# Antibody Fv design against a Citrobacter LysR-type protein

The target was an HTH lysR-type domain-containing protein from the Citrobacter freundii complex, possibly a single domain of it. Its binding site comprised two helical stretches and the loop between them.

Target sequence: MKDINFDFKQLQAFLAVIDTGSFTAAARKLNVTQSSISQQVANLEVGLNTALVNRSQRPIQMTIAGQALYPLGKKLLITVFTCKNISMQ

Starting Fv: VH: EVQLQQSGAELARPGASVKLSCKASGYTFTKHFMQWVKQRPGQGLEWIGAIILVFGFIRYIQNFKGKATLTADKSSSTAYMQLSSLASEDSAVYYCARLYQSLKHSIMDYWGQGTSVTVSS VL: DIVMTQSPASLSMAIGEKVTIRCITSTDVGTYLNWYQQKPGEPPKLLISEAKKLQPGVPSRFSSSGYGTDFVFTIENMLSEDVADYYCLQLLVLPATFGGGTKLEIK

Folding the sequences together gives this model.
């Protein structure tokens, strides 16, 4: 039995960090605090039981799992936003 | 106990294909990544690629794109590598190894015994 | 891809001497550097992970240090059983990359 141990806000935070290259810029893009973005990415990593970003690196780099998740996460968010636009009709 | 059992030695002619197997036991196969390494006689270790079944992610090093094809069967906990268009430089020992990544590190902690592939005319 | 430069390529040492092997990475790999030992006819064996963490059962005469791009592997008081090939490996990103190896022999 597989449980989903993360949510879309966590995934969105991860994608924003990678797309912008920093936690600060991701926080600005999503209109939240930097500490909130940092916590959301950390919670995603706990939920998946694997590291997704290497925080000791400058600039921020993805781990092996992060590289695998990124394209899948992008597809998932696009699908969710598409469904939301349909339901608003 | 974690074990990776590889298929037996292969003897092939130039231009042929072979499919190597790596059967995993002692752990949940889909929770870890499987990768493959080549070693020619008397030479160093050369990374080929990895498969991450839960994400549908496969990564090859450039030199093995088109040469190696990685697949897996979740029901038998078996990873496969097919080598195509075999040439003399493909004669080597091929290892499978478990790639483990956690919150703090990544390692290749368990290795198969290796499969010898010999390409001769 | 991250290029790994391992030196020396071969090393001949007497029993009891100190062995030193260096690994330089083309890009900062933090602590995602591992060391492997390989004896003839055997698969590689993980000795050290996270740049410095000895694996269970590995003798304390083995050690490693470094961070980022410059790493050093050491065997204090070489024994005959330490004759093997040694490899560094970065596993921060795929493709994973090995150093060229060091063949360690008895003088």
């Amino acid at each position: 039995m597989k449980d989903i141990n993360f949510d879309f806000k966590q995934l969105q935070a991860f994608l924003a960090v990678i797309d912008t290259g920093s936690f600060t810029a991701a926080a600005r893009k999503l209109n939240v605090t930097q500490s909130s973005i940092s916590q959301q990415v950390a919670n995603l990593e706990v939920g998946l039981n694997t590291a997704l970003v290497n925080r000791s690196q400058r600039p921020i780099q993805m781990t092996i799992a992060g590289q695998a998740l990124y394209p899948l996460g992008k597809k998932l968010l696009i699908t969710v936003f598409t469904c939301k636009n349909i339901s608003m009709q | 106990e974690v074990q990776l059992q590889q298929s037996g030695a292969e003897l092939a002619r130039p231009g042929a294909s072979v499919k190597l197997s790596c059967k995993a036991s002692g752990y949940t196969f889909t929770k870890h990544f499987m990768q493959w390494v080549k070693q020619r006689p008397g030479q160093g270790l050369e990374w080929i690629g990895a498969i991450i079944l839960v994400f549908g992610f496969i990564r090859y090093i450039q030199n093995f794109k088109g040469k190696a094809t990685l697949t897996a069967d979740k029901s038998s906990s078996t990873a496969y590598m097919q080598l195509s268009s075999l040439a003399s430089e493909d004669s080597a020992v091929y290892y499978c190894a478990r790639l483990y990544q956690s919150l703090k590190h990544s390692i290749m902690d368990y290795w198969g015994q290796g499969t010898s592939v010999t390409v001769s005319s | 891809d991250i290029v790994m430069t391992q030196s020396p390529a071969s090393l001949s040492m007497a029993i009891g001497e100190k062995v030193t092997i260096r690994c330089i990475t083309s890009t900062d790999v933090g602590t995602y550097l591992n060391w492997y030992q390989q004896k003839p006819g055997e698969p590689p064996k993980l000795l050290i992970s996270e740049a410095k963490k000895l694996q269970p059962g590995v003798p304390s005469r083995f050690s490693s240090s470094g961070y980022g791009t410059d790493f050093v592997f050491t065997i204090e008081n070489m024994l005959s059983e330490d004759v093997a090939d040694y490899y560094c490996l970065q596993l921060l990103v795929l493709p994973a990359t090995f150093g060229g190896g060091t063949k360690l022999e008895i003088k």

All structures and effects on binding were computed predictions, and none was measured. Numbering ran sequentially along each chain. Binder residues are marked heavy or light, and unmarked residues belong to the target.

At the start, heavy Phe33, heavy Leu99, light Leu91 and light Leu94 surrounded Ile64. Heavy Phe55 and heavy Phe57 covered Ala68, and heavy Leu103 lay against Glu45 and Thr50. Each candidate was compared with the parent sequence, meaning the best design up to that point.

## Candidate 1

Predicted binding held with heavy Gln101Glu and light Val93Lys. In CDR-H3, the glutamine had hydrogen-bonded to Thr50, Thr63 and the backbone of Ala51 and Ile64. Glutamate instead rested on Thr63 and Ile64 and bonded to the backbone of Ile64 and Ala65, while heavy Leu103 gained contact with Ala51. Light residue 93 stayed peripheral. Gains and losses may have balanced, and neither substitution was kept.

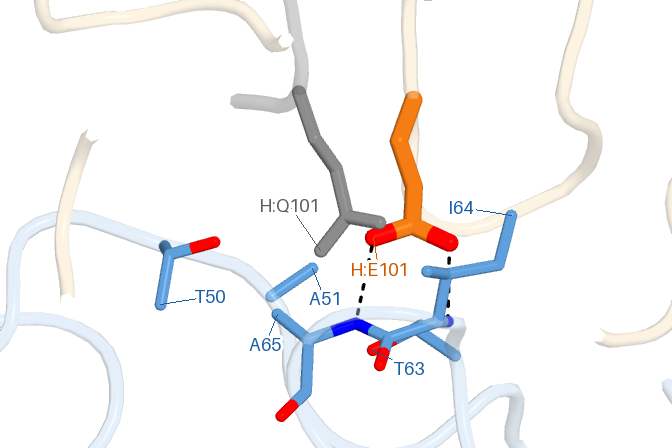
Heavy Gln101Glu beside Thr50, Thr63, Ile64 and Ala65, with the old side chain gray, the new one orange and target residues blue. These views use one predicted model apiece and draw its polar contacts as dashes; the description keeps to bonds found in a majority of the models.

## Candidate 2

When light Asp28Glu, light Val93Ser and light Leu94Tyr were introduced, the predicted verdict for binding was improvement. Light residue 28 went from grazing Gln57 to making a backbone hydrogen bond with it, and light Thr27 bonded to Gln57 too. Light Tyr94 preserved the packing against Ile64 and added a backbone hydrogen bond to Gln67, while light Ser93 remained marginal. The new bonds plausibly outweighed the one lost between heavy Gln101 and Ala51. All three substitutions were carried forward.

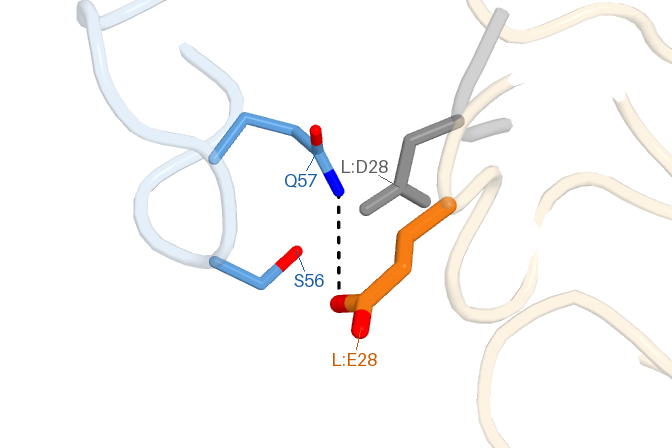
Light Asp28Glu with Ser56 and Gln57.

## Candidate 3

Per the model, heavy Gln101Phe with light Ser93Phe probably lowered affinity sharply. In the parent sequence, both positions only brushed the target around Ile64. Two bulky rings may not have fitted there, but the complex could not be modelled reliably. Both were dropped.

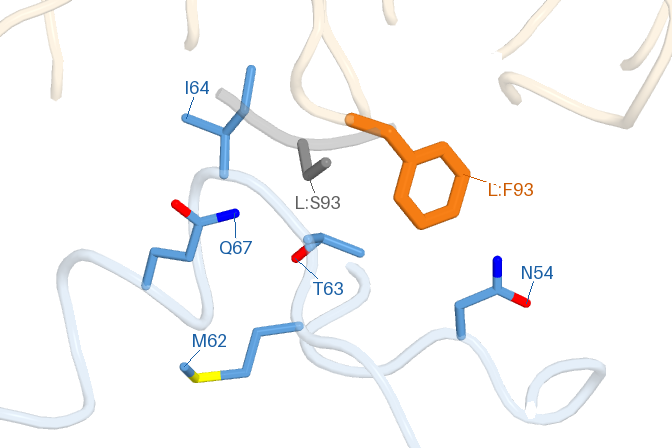
Light Ser93Phe with Met62, Ile64 and Gln67.

## Candidate 4

Predicted binding worsened greatly with light Tyr94Lys alone. Tyrosine had supplied packing against Ile64 and a backbone bond to Gln67, and no dependable pose emerged with lysine. A flexible, charged side chain was probably a poor partner for the hydrophobic isoleucine, and tyrosine stayed.

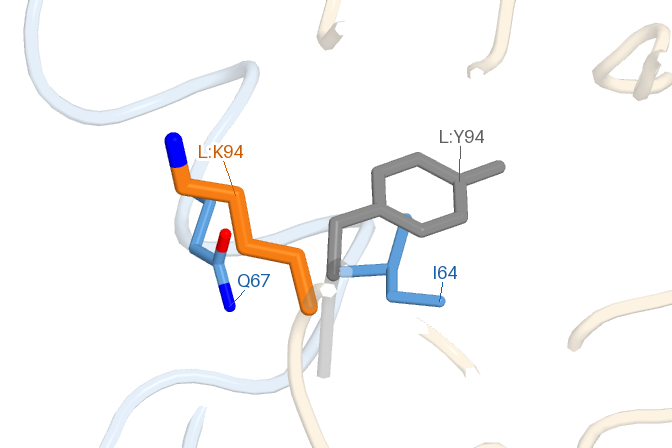
Light Tyr94Lys with Ile64 and Gln67.

## Candidate 5

With heavy Arg59Ser, heavy Gln101Glu and light Leu91Met introduced, the computed verdict was severe impairment. Heavy Arg59 had hydrogen-bonded to Gln67, which serine was probably too short to reach, and light Leu91 had pressed against Ile64. The variant's placement was uncertain, so the cause remained open. The parent sequence stood.

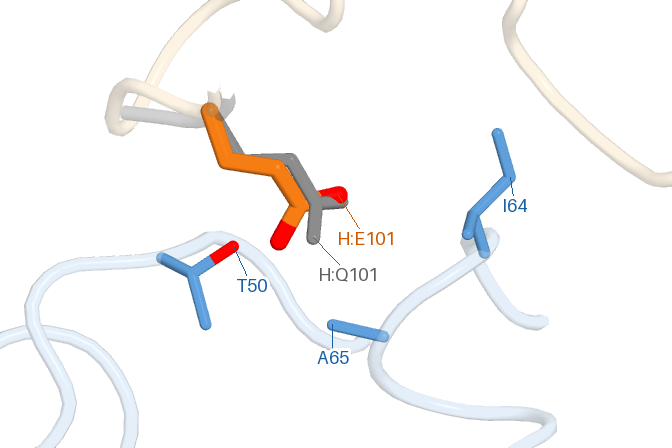
Heavy Gln101Glu, overlaid on the earlier design's pose, with Thr50, Ile64 and Ala65.

## Candidate 6

The model suggested that heavy Gln101Glu with light Glu28Asp greatly reduced affinity. No trustworthy pose showed whether the bond from light residue 28 to Gln57 survived. Both new residues had been tolerated together in candidate 1, so their effect may have depended on the surrounding sequence. Neither was retained.

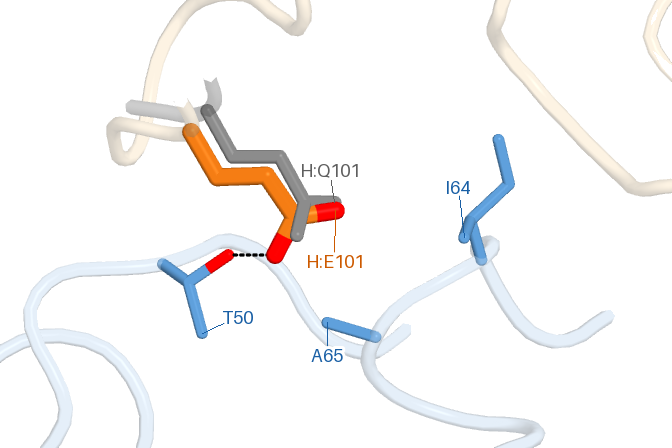
Heavy Gln101Glu with Thr50, Ile64 and Ala65.

## Candidate 7

Binding with light Glu28Tyr and light Leu91Ile was predicted to worsen. The original residues had bonded to Gln57 and leaned on Ile64, respectively. A larger ring or a side chain branching nearer the backbone could have disturbed those contacts, though the new pose was too uncertain to tell. The pair was discarded.

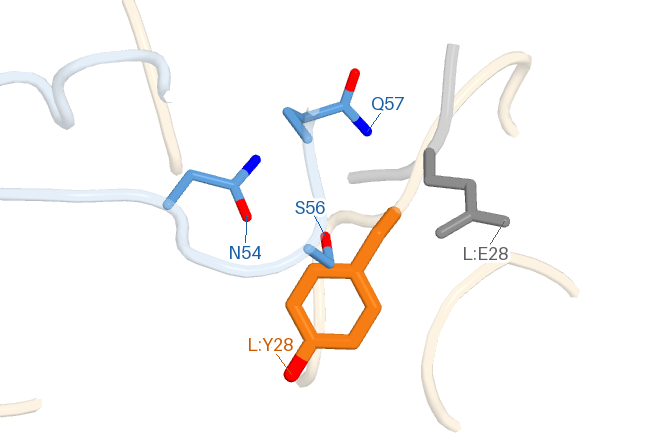
Light Glu28Tyr with Asn54, Ser56 and Gln57.

## Candidate 8

Introducing light Leu91Met and light Leu92Phe brought a prediction of much weaker binding. In CDR-L3, light Leu91 had contacted Ile64, while light Leu92 had rested on Asn54 and shared a backbone-to-backbone hydrogen bond with Ile64. The variant lacked a reliable pose and was dropped. Both replacements were hydrophobic, which suggested that shape also mattered here.

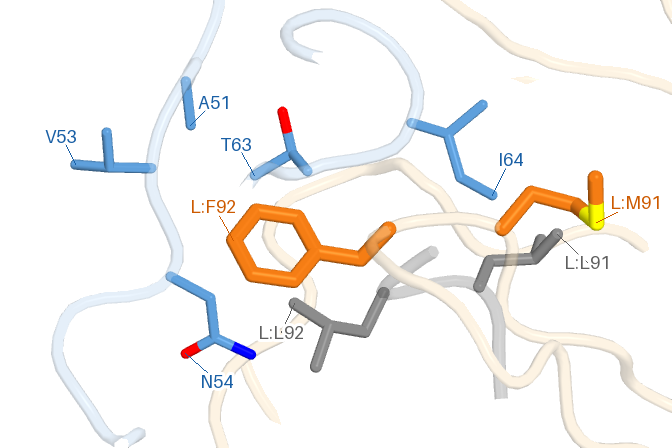
Light Leu92Phe and light Leu91Met with Asn54, Thr63 and Ile64.

## Candidate 9

Per the model, heavy Phe55Met with heavy Leu99Val probably left affinity about the same. Methionine kept the contacts with Ala68 and Leu72 and reached Leu69, whereas the shorter valine lost hold of Ile64. These effects may have cancelled, and the parent sequence was unchanged.

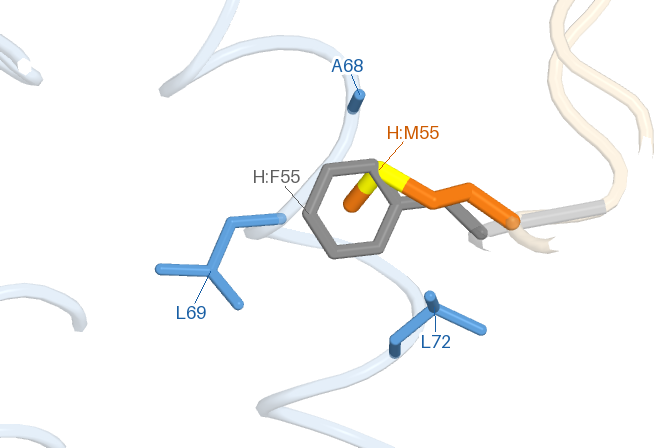
Heavy Phe55Met with Ala68, Leu69 and Leu72.

## Candidate 10

Modelled binding improved with heavy Phe55Trp and heavy Gly56Asp. In CDR-H2, tryptophan added Leu69 to the existing Ala68 and Leu72 contacts, while heavy residue 56 had no stable contact before or after. The broader ring plausibly covered this hydrophobic helix face better, although its effect was not isolated. Both substitutions entered the parent sequence.

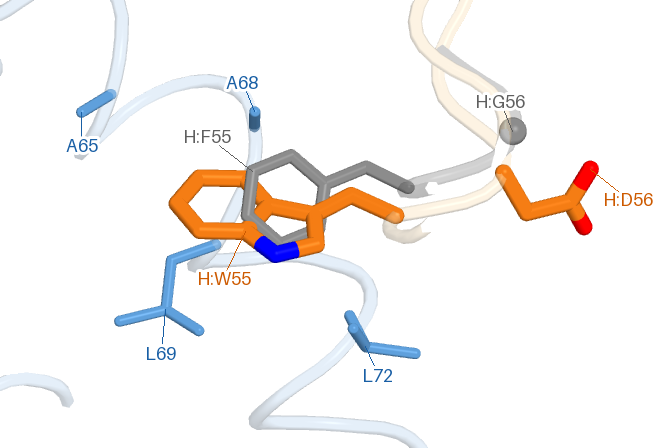
Heavy Phe55Trp and heavy Gly56Asp with Ala65, Ala68, Leu69 and Leu72.

## Candidate 11

When heavy Val54Gln and light Thr27Gln were introduced, the computed verdict was stronger binding. Light residue 27 switched its hydrogen bond from Gln57 to Gln61, perhaps through glutamine's longer reach. Heavy residue 54 made no lasting contact in either form, so any contribution from it was unexplained. Both were kept.

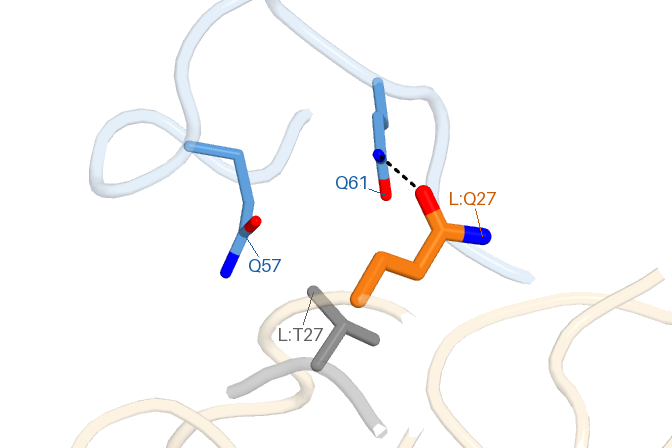
Light Thr27Gln with Gln57 and Gln61.

## Candidate 12

According to the model, heavy Phe33Asn, heavy Phe57Pro and light Ser93Asp probably cut affinity steeply. Heavy Phe33 had covered Ile64 and Ala68, and heavy Phe57 had covered Gln67 and Ala68, whereas light Ser93 had only skimmed the target. Losing both rings was a plausible cause, though no credible pose confirmed it. None was adopted.

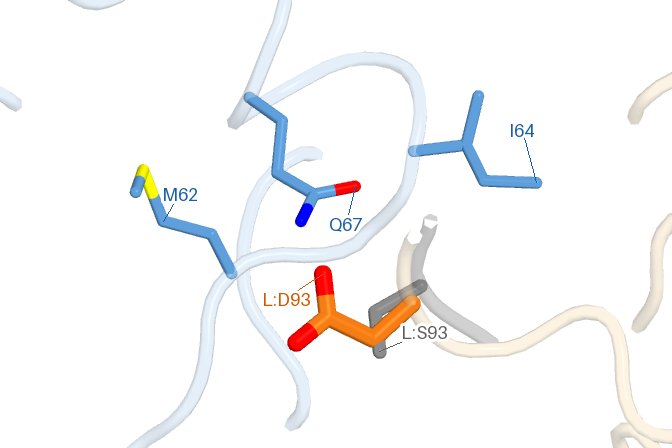
Light Ser93Asp, overlaid on the earlier design's pose, with Met62, Ile64 and Gln67.

## Candidate 13

Predicted binding became far worse with heavy Phe57Val and heavy Leu99Trp. Valine gave up Gln67 and Ala68. Tryptophan still met Ile64, but the pose moved: heavy Phe33 left Ile64 and Ala68, and light Gln27 traded its Gln61 bond for packing against Gln57. New contacts from heavy Ile52 to Ala68 and heavy Arg59 to Leu72 apparently did not compensate. The parent sequence was retained.

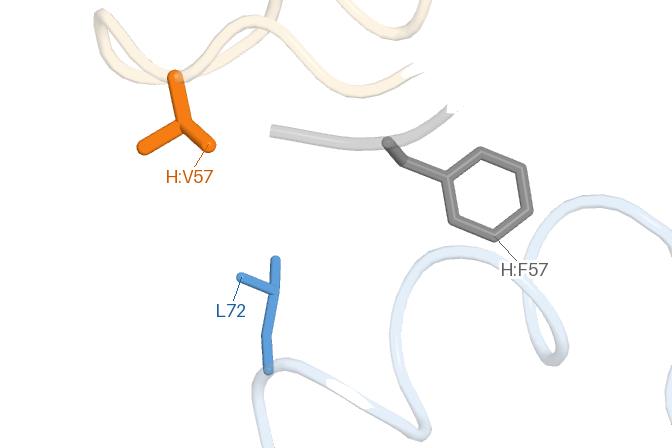
Heavy Phe57Val with Leu72, the old binder overlaid on the new pose.

## Candidate 14

With heavy Gln101Glu, heavy Ser102Gly and light Ser93Asn in place, the predicted verdict was major impairment. All three original residues had made only glancing contacts, and the variant could not be placed with confidence. The contacts therefore did not explain the result, and the substitutions were dropped.

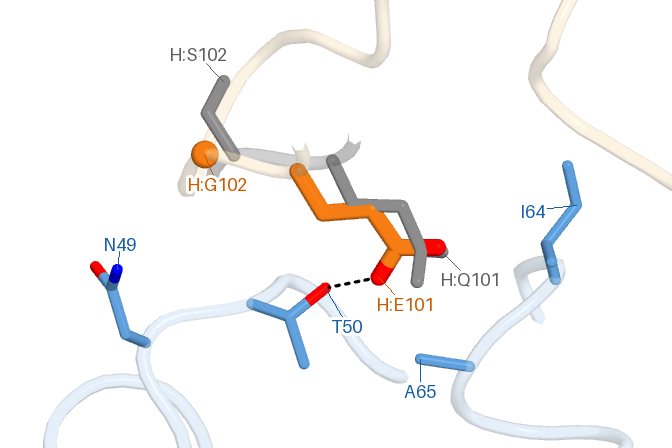
Heavy Gln101Glu and heavy Ser102Gly with Asn49, Thr50, Ile64 and Ala65.

## Candidate 15

Per the model, heavy Phe33Met with heavy Phe57Tyr probably lowered affinity. Tyrosine maintained the contacts with Gln67 and Ala68, but methionine held only Ile64 and lost Ala68. Heavy Leu99 also left Ile64, and light Gln27 lost its bond to Gln61. Looser central packing may have been responsible, and neither substitution was kept.

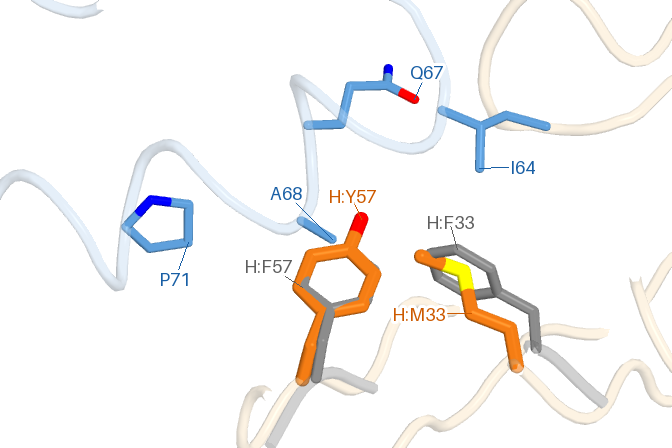
Heavy Phe57Tyr and heavy Phe33Met with Ile64, Gln67, Ala68 and Pro71.

## Candidate 16

Binding with heavy His105Thr was predicted to improve. Neither residue touched the target consistently, so the contacts offered no explanation, although an indirect effect on the shape of CDR-H3 was possible. The substitution was carried forward.

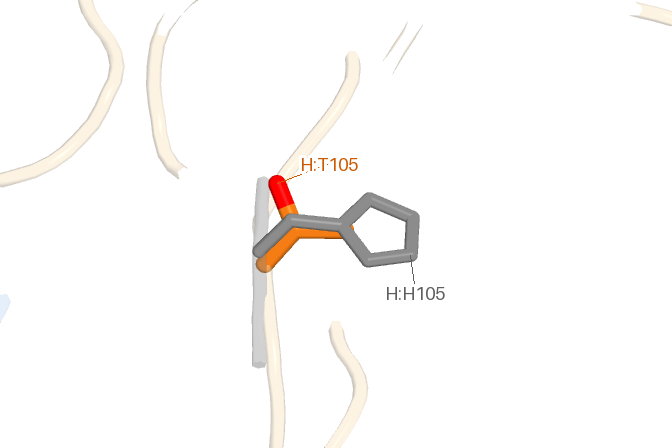
Heavy His105Thr, with no target residue near enough to be drawn.

## Candidate 17

When light Tyr32Glu and light Tyr94Ile were introduced, the computed verdict was much poorer binding. Light Tyr32 had only grazed Ala51 and Thr63, while light Tyr94 had engaged Ile64 and Gln67. No reliable pose was found. The result echoed candidate 4, though the added charge could also have contributed, and both substitutions were discarded.

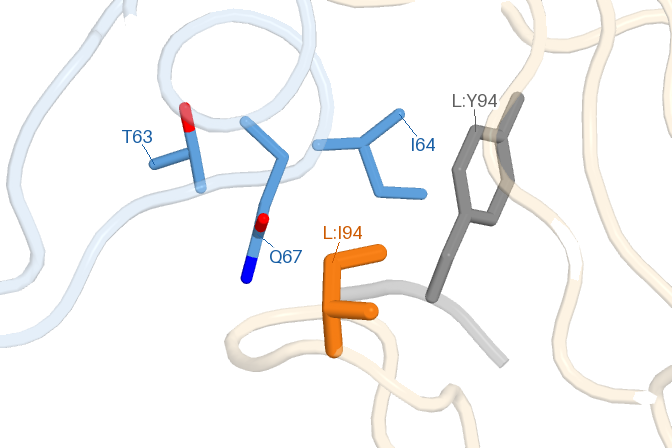
Light Tyr94Ile with Thr63, Ile64 and Gln67.

## Final design

Candidate 16 was the best overall, with far better predicted binding than the starting Fv and a moderately confident interface. It carried Val54Gln, Phe55Trp, Gly56Asp and His105Thr in the heavy chain, and Thr27Gln, Asp28Glu, Val93Ser and Leu94Tyr in the light chain.

Final Fv: VH: EVQLQQSGAELARPGASVKLSCKASGYTFTKHFMQWVKQRPGQGLEWIGAIILQWDFIRYIQNFKGKATLTADKSSSTAYMQLSSLASEDSAVYYCARLYQSLKTSIMDYWGQGTSVTVSS VL: DIVMTQSPASLSMAIGEKVTIRCITSQEVGTYLNWYQQKPGEPPKLLISEAKKLQPGVPSRFSSSGYGTDFVFTIENMLSEDVADYYCLQLLSYPATFGGGTKLEIK

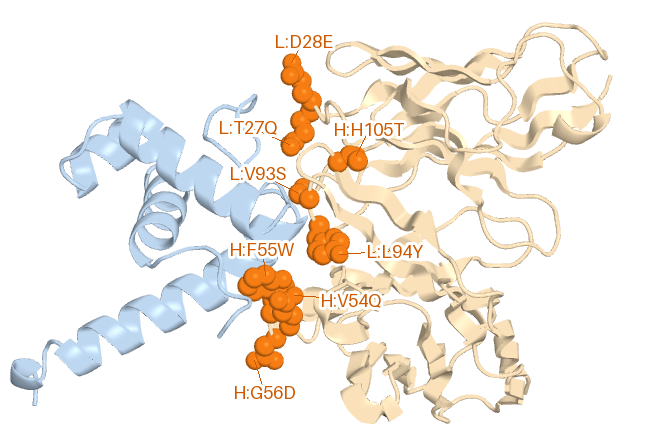
The final complex, with the target pale blue, the binder pale orange and side chains differing from the start as orange spheres.

## What the predictions favored

The predictions favored a hydrophobic enclosure for Ile64, built from heavy Phe33, heavy Leu99, light Leu91 and light Tyr94. Aromatic side chains suited the adjoining surface, where heavy Trp55 spanned Leu48, Ala68, Leu69 and Leu72 and heavy Phe57 covered Gln67 and Ala68. Leucines served the flank, with heavy Leu103 against Glu45, Asn49 and Thr50, and light Leu92 against Asn54. Backbone hydrogen bonds linked light Glu28 to Gln57, light Leu92 to Ile64 and light Tyr94 to Gln67.

The clearest thing to avoid was lysine at light position 94. On the weaker evidence of combined substitutions, the predictions also disfavored replacing heavy Phe33, heavy Phe57, light Glu28 or light Leu91, even with similar residues, and no candidate that replaced heavy Gln101 improved on its parent sequence.